# A helical minibinder against a Bacillus Orf3-like protein

The starting design is an 87-residue minibinder that rests its third and fourth helices against a plasmid pRiA4b Orf3-like domain-containing protein from Bacillus.

Target: MKCYQLHLELVGCPFPIWRKVILPAKLTFDDLHDVIQCLFQWEHQHLFEFTVGKYVISAPPDLSISFSTLGMTTPSPMLHANKTMLFEHIQKKDQIFQYVYDFGDHWLLQIQVENVLDQSSDEVTCIGGKNAAPLEDIGGIPGYLEFLEAIKNTSHPQHKLYSEWDLLDFDSSFFDIQEVNKGLAYCD

Starting binder: SEEIMEELREAIDKIINLVKKYEKEIKKEIYDKAIKELEKVKEDPNGQAALRIAKRDLSKEAKKLGLENHFDKLMGLYTIAKSKYSQ

Modelled complex:
């Protein structure tokens, strides 16, 4: 069956945070959202959307709720993520598209199609990654960078708060591919 | 510019108005902190560290109330306006 190898990279961080996954082309964009949530250990708490060429692909039926069209006078064509298959809009190697999760924190991923494959399995498999994903609701890239400083520096105003949240042991370099793939088995 | 500052204040006011509308349904500690931090950022947009923490608590409250999509939209408007202000 037709499969994609994707490289997913967090945009705007001063150090790399990325994942690589192999998945069936027949998945919906809503399924890809679930895969991304597993890859980055996010908790399905917020809106998301994809930008693929001229299209915005999202879950909410109310198309007035879209990050890419907030404040614009000419809306992009919009599609429902649960009714749109990846192969309908992703065609070839080196194609790049975008994903935003949490319109407040603005977790932006650049997604590149590294390869188009033919596989006998329809399993979703993480094949690589680097560094920990930012924590859910940590405040976007600026909040994450402040968090990393705060946990290292006992004089930081937020140090005590993150101690109380039991977050002082957070390791920004941690990535466990086996744990990620275990989580992906439940996204099936 | 003054236009960007007004856009930012409007975005913050929309969030304040939503939080105030649900004052009785939001846990009091979360409500009081959120209003305090939103008003503070309205006065000084660069002092937003505590607002990030209030946003975390407000997101959880919004989900309990079925308002998560509306809250995300308003936070998105704030994020867009703040990005323009910082340029």
């Amino acid at each position: 069956m037709k499969c994609y190898q994707l490289h997913l990279e967090l945009v705007g961080c001063p150090f790399p945070i990325w994942r690589k996954v192999i998945l069936p082309a027949k998945l919906t964009f809503d399924d890809l959202h679930d895969v991304i949530q597993c890859l980055f250990q996010w908790e399905h708490q917020h809106l998301f959307e994809f930008t693929v060429g001229k299209y915005v692909i999202s879950a909410p039926p109310d198309l007035s709720i879209s990050f890419s069209t907030l404040g614009m006078t000419t809306p992009s064509p919009m599609l429902h993520a649960n009714k749109t298959m990846l192969f309908e809009h992703i065609q070839k190697k080196d194609q790049i598209f975008q994903y935003v999760y949490d319109f407040g924190d603005h977790w932006l991923l650049q997604i590149q199609v590294e390869n188009v494959l033919d596989q006998s399995s329809d399993e979703v498999t993480c094949i690589g990654g680097k560094n920990a994903a930012p924590l859910e609701d940590i405040g976007g890239i600026p909040g994450y960078l402040e968090f990393l400083e705060a946990i290292k520096n006992t004089s930081h105003p937020q140090h005590k708060l993150y101690s109380e949240w039991d977050l002082l042991d957070f390791d920004s370099s941690f990535f466990d591919i086996q744990e990620v793939n275990k989580g992906l088995a439940y996204c099936d | 510019s003054e236009e960007i500052m007004e856009e930012l204040r409007e975005a913050i006011d929309k969030i304040i108005n939503l939080v105030k509308k649900y004052e009785k349904e939001i846990k009091k500690e979360i409500y009081d902190k959120a209003i305090k931090e939103l008003e503070k950022v309205k006065e000084d947009p660069n002092g937003q560290a505590a607002l990030r923490i209030a946003k975390r608590d407000l997101s959880k409250e919004a989900k309990k109330l079925g308002l998560e999509n509306h809250f995300d939209k308003l936070m998105g408007l704030y994020t867009i306006a703040k990005s323009k202000y910082s340029q």

Binder helix 3 presents basic side chains to the target's acidic D102, D105, D137 and E146. Helix 4 lies along target H46 and L47 and continues toward the hydrophobic I65, F67 and L70. All structures and binding outcomes here are computational estimates, and none has been measured. Each mutant is built on the running best and compared with it.

## The hydrophobic loop and the acidic face

Let's talk about K73F, which replaces a helix 4 lysine lying against target I65. It is predicted to hurt binding badly. The mutant has no dependable placement on the target. A ring might seem a good partner for isoleucine, but the site may need lysine's flexibility or charge.

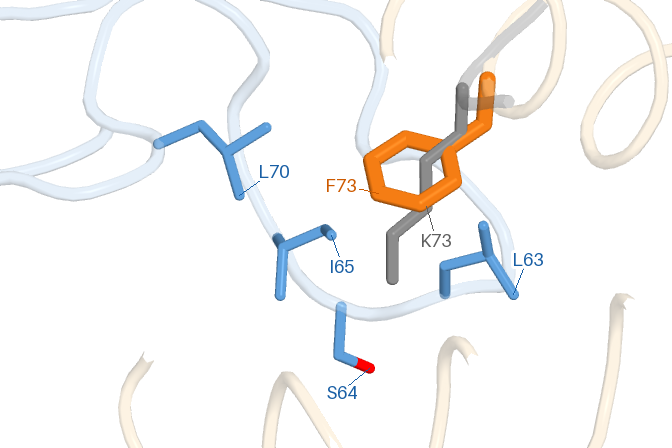
K73F near target L63, S64, I65 and L70, with the old side chain in gray, the new one in orange and target residues in blue. Throughout, dashed lines are the polar contacts of just the one model drawn; the text goes by what most predictions agree on, which may be fewer bonds.

R52D changes a helix 3 arginine that rests on target G139, P142 and G143 and forms a salt bridge with E146. For predicted binding, it is very harmful. No convincing complex emerges, probably because aspartate is too short to cover that surface and has the same charge as E146.

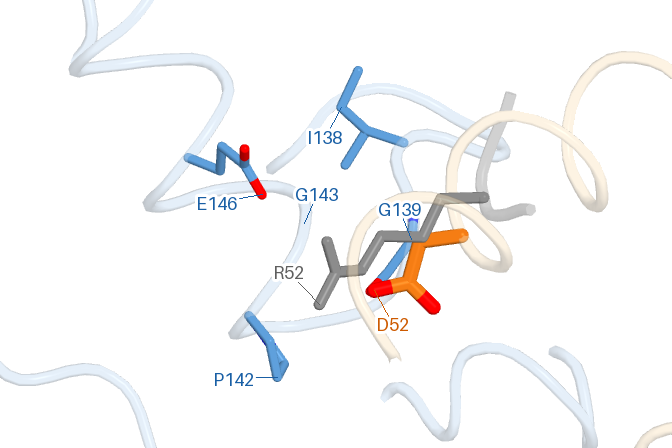
R52D beside target G139, P142, G143 and E146.

One turn along, binder R56 leans on target D137 and W165. If you make R56E, predicted binding goes down. The glutamate sits close to D137, and the likely repulsion may explain why the binder shifts. Binder E68 picks up target L47, and N69 and D72 reach F103, but R52 loses P142, G143 and its salt bridge.

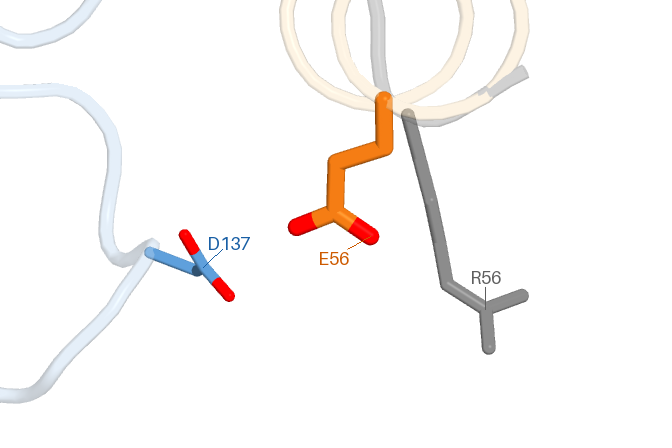
R56E near target D137, with the old binder laid onto the new pose.

## Around target H46

E68T alters a helix 4 glutamate with no lasting target contact. Against the running best, it likely wins on binding. The threonine settles against target H46. Binder K55 gains a hydrogen bond to H46, K63 gains one to the H44 backbone, and R52 trades P142 for I138, while N69 loosens from L47. A compact, neutral side chain seems to seat this region better. E68T is carried forward.

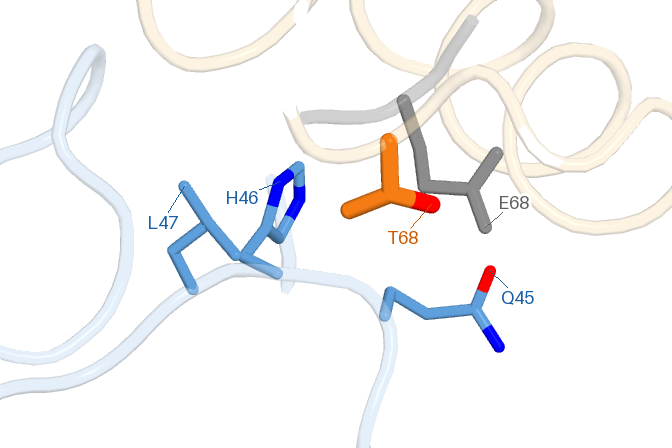
E68T beside target Q45, H46 and L47.

Binder D72 touches target H46 and L47 and hydrogen-bonds to H46 and the L47 backbone, although it lies near the like-charged D102. Where D72V is made, predicted affinity falls steeply. The binder's placement becomes uncertain. Valine's side chain cannot form hydrogen bonds, and keeping them appears to matter more than relieving repulsion.

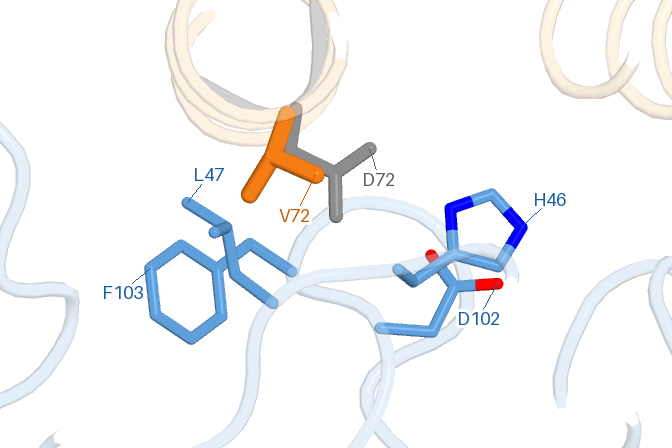
D72V near target H46, L47, D102 and F103, with the mutant laid onto the earlier design's pose.

Now consider S59R, at a helix 3 serine that only grazes target Q45, H46 and D137. It is expected to hurt binding severely. No reliable complex forms in the model. Arginine could in principle pair with D137, but there may be too little room for it.

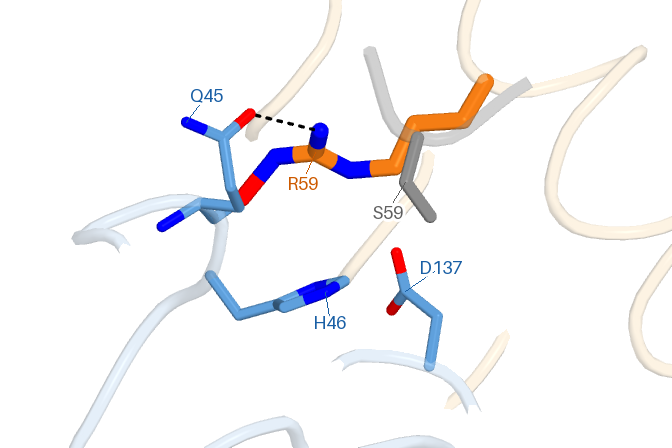
S59R among target Q45, H46 and D137.

S59T adds just a methyl group to the same lightly touching serine. For modelled binding, it is harmful, though less so than arginine. The threonine meets target H46, but binder T68 loses H46 and K63 loses its bond to the H44 backbone. Both substitutions suggest a tight space where added bulk displaces useful contacts.

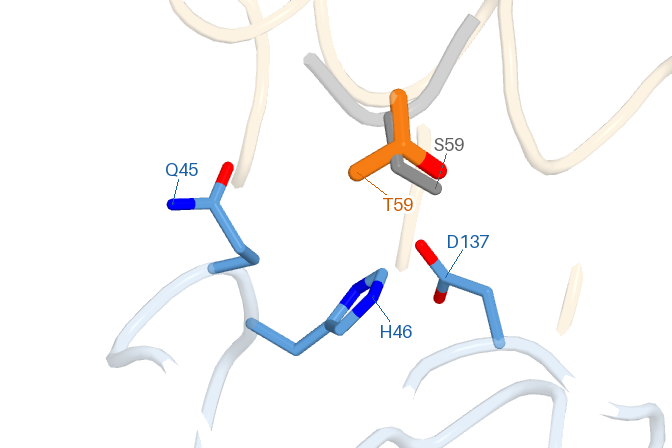
S59T among target Q45, H46 and D137.

## Across the two contact helices

R52E/K55E/N69D/I80T changes both helices. Binder R52 currently engages target I138, G139, E146 and Y162. K55 forms salt bridges with D102, D105 and D137 and also meets H46 and G104. N69 brushes L47 and P60, and I80 rests on F67 and L70. If you make these substitutions together, predicted binding drops sharply. The mutant finds no trustworthy position. Reversing charges opposite an acidic surface is a plausible cause, though the individual effects cannot be separated.

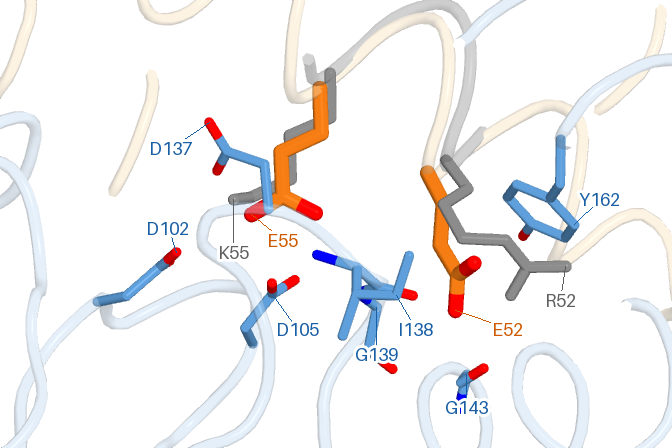
K55E and R52E near target D102, D105, D137 and Y162, with the mutant laid onto the earlier design's pose.

S86N sits at the end of helix 4, where the serine has no persistent target contact. Against the running best, it is predicted to win on binding. The asparagine has none either, so the contacts do not explain the gain. S86N joins E68T in the running best.

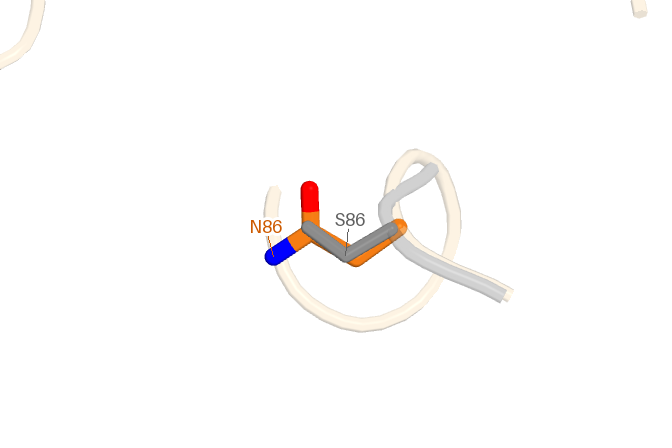
S86N, with no target residue close enough to be drawn.

## Helix 4 and the scaffold behind it

K73L returns to the binder lysine lying against target I65. Where it is made, computed affinity plunges. As with phenylalanine, no dependable binding arrangement appears. Hydrophobicity alone seems insufficient here, perhaps because lysine can touch I65 with its carbon chain while keeping its charged tip in water.

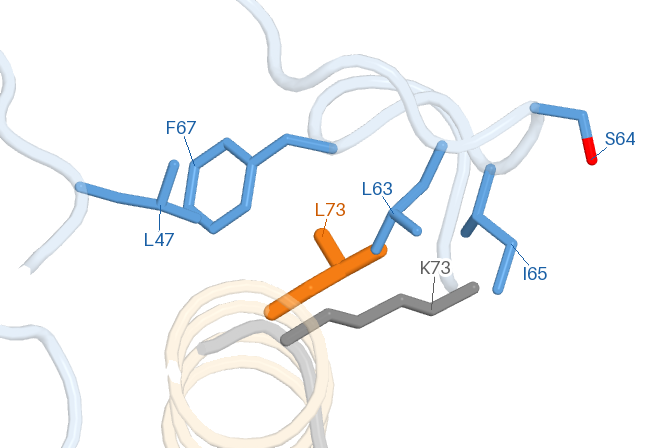
K73L near target L47, L63, I65 and F67.

Take N69V, at a binder asparagine that skims target L47, P60 and I65. It is predicted to hurt binding greatly. The valine makes only glancing contact with L47 and L63, a small change that does not account for so large a loss.

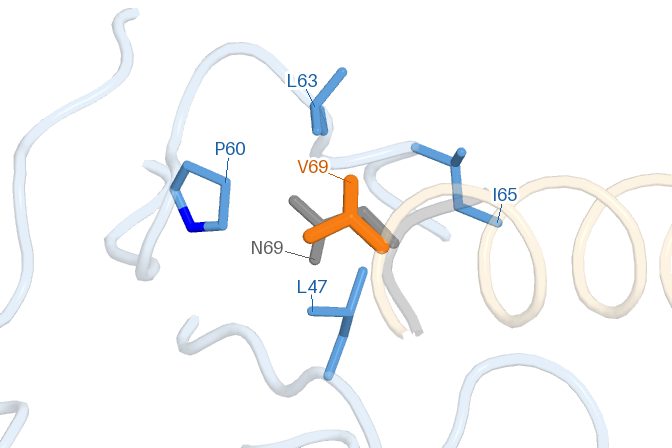
N69V near target L47, P60, L63 and I65.

I4V shortens a helix 1 isoleucine that has no regular contact with the target. For predicted binding, it is harmful. The valine also stays clear of the target, so any effect is presumably indirect, perhaps through the binder's own packing.

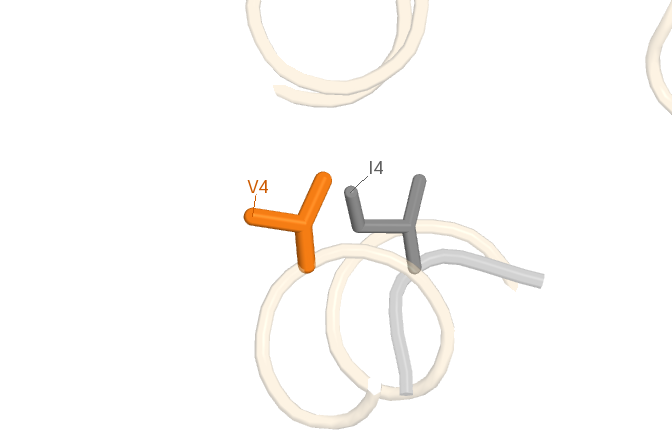
I4V, with no target residue near enough to be shown.

K36E/D72A/K73R/Y78K combines two positions outside the interface, binder K36 and Y78, with D72, which bonds to target H46 and L47, and K73, which touches I65. If you make this mutant, expected binding goes far down. Its position on the target is unresolved. Losing the D72 hydrogen bonds would fit the D72V result, but the other substitutions may contribute, and K73R cannot be judged separately.

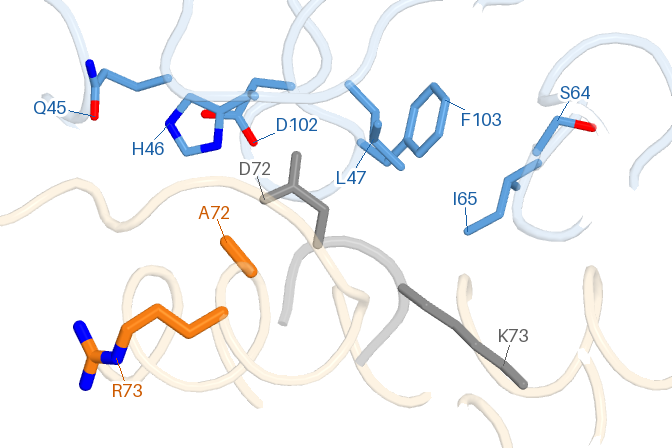
D72A and K73R near target H46, L47, I65 and D102.

## From the H44 loop to the acidic cluster

In S59R/K63P/G76A/I80A, the old S59 lightly touches target Q45, H46 and D137, while K63 rests on Q45 and bonds to the H44 backbone. Binder G76 grazes F67, F103 and G104, and I80 covers F67 and L70. Against the running best, this mutant likely loses on binding by a wide margin. No credible complex is found. S59R alone already had that effect, so we learn little about the others, although proline can disrupt a helix and alanine offers less hydrophobic surface than isoleucine.

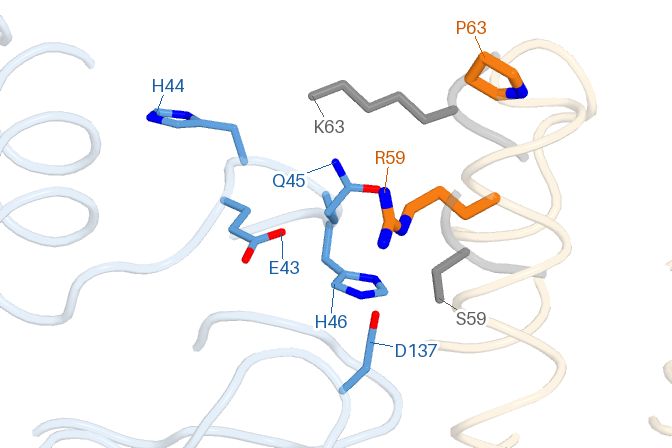
S59R and K63P near target H44, Q45, H46 and D137, with the mutant laid onto the earlier design's pose.

I4V/N69S/H70E/L77E changes binder I4 and H70, neither in steady contact with the target, along with N69, which skims L47, P60 and I65, and L77, which lies on L70. Where these substitutions are made, predicted affinity climbs. Binder S69 and T68 both now rest on target L47, E77 only brushes L70, and V4 and E70 stay out of contact. A closer fit around L47 may be responsible, but no single substitution can take the credit. All four are carried forward, including I4V, which was unfavorable alone.

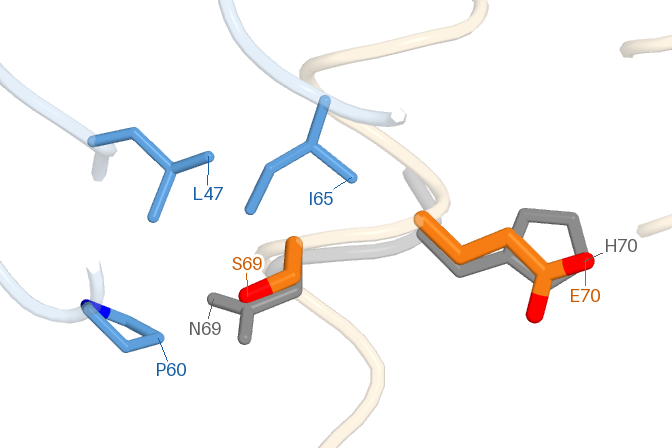
N69S and H70E near target L47, P60 and I65.

K55E, on its own this time, replaces the binder lysine that hydrogen-bonds to target H46 and forms salt bridges with D102, D105 and D137. It is predicted to hurt binding heavily. The glutamate holds no steady target contact, and binder T68 loses L47, although K73 gains L70. The acidic cluster that suits lysine very likely repels glutamate.

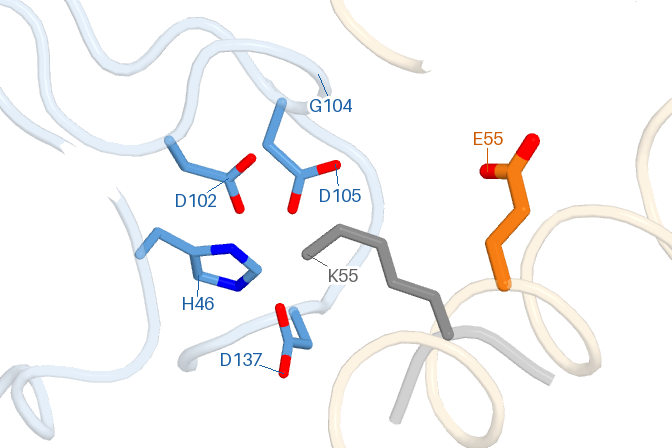
K55E beside target H46, D102, D105 and D137.

## What the target wants

The overall best design is I4V/E68T/N69S/H70E/L77E/S86N. It is predicted to bind far better than the start, and its interface is modelled with confidence.

Final binder: SEEVMEELREAIDKIINLVKKYEKEIKKEIYDKAIKELEKVKEDPNGQAALRIAKRDLSKEAKKLGLTSEFDKLMGEYTIAKSKYNQ

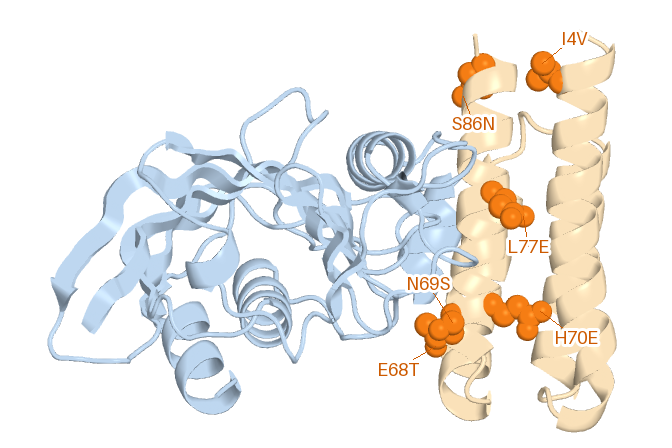
The whole final complex, with the target in pale blue, the binder in pale orange and side chains that differ from the start as orange spheres.

On helix 3, the predictions favor long, basic side chains: R52 for target E146, K55 for the D102, D105 and D137 cluster, and R56 for D137 and W165. Around target H46 and L47, they favor compact polar residues, with binder D72 supplying hydrogen bonds, T68 fitting against both, and a small serine at 59. S69 also meets L47, though its benefit was never isolated.

At binder position 73, the predictions prefer lysine against target I65. The modelled interface also draws on binder K63 at target H44 and Q45, T79 at G104, I80 at F67 and L70, and A49 and I53 at the helix bearing Q158, L161 and W165, although none was varied alone.

The predictions argue against acidic residues at binder positions 52, 55 and 56, extra bulk at 59, valine at 69 or 72, and phenylalanine or leucine at 73.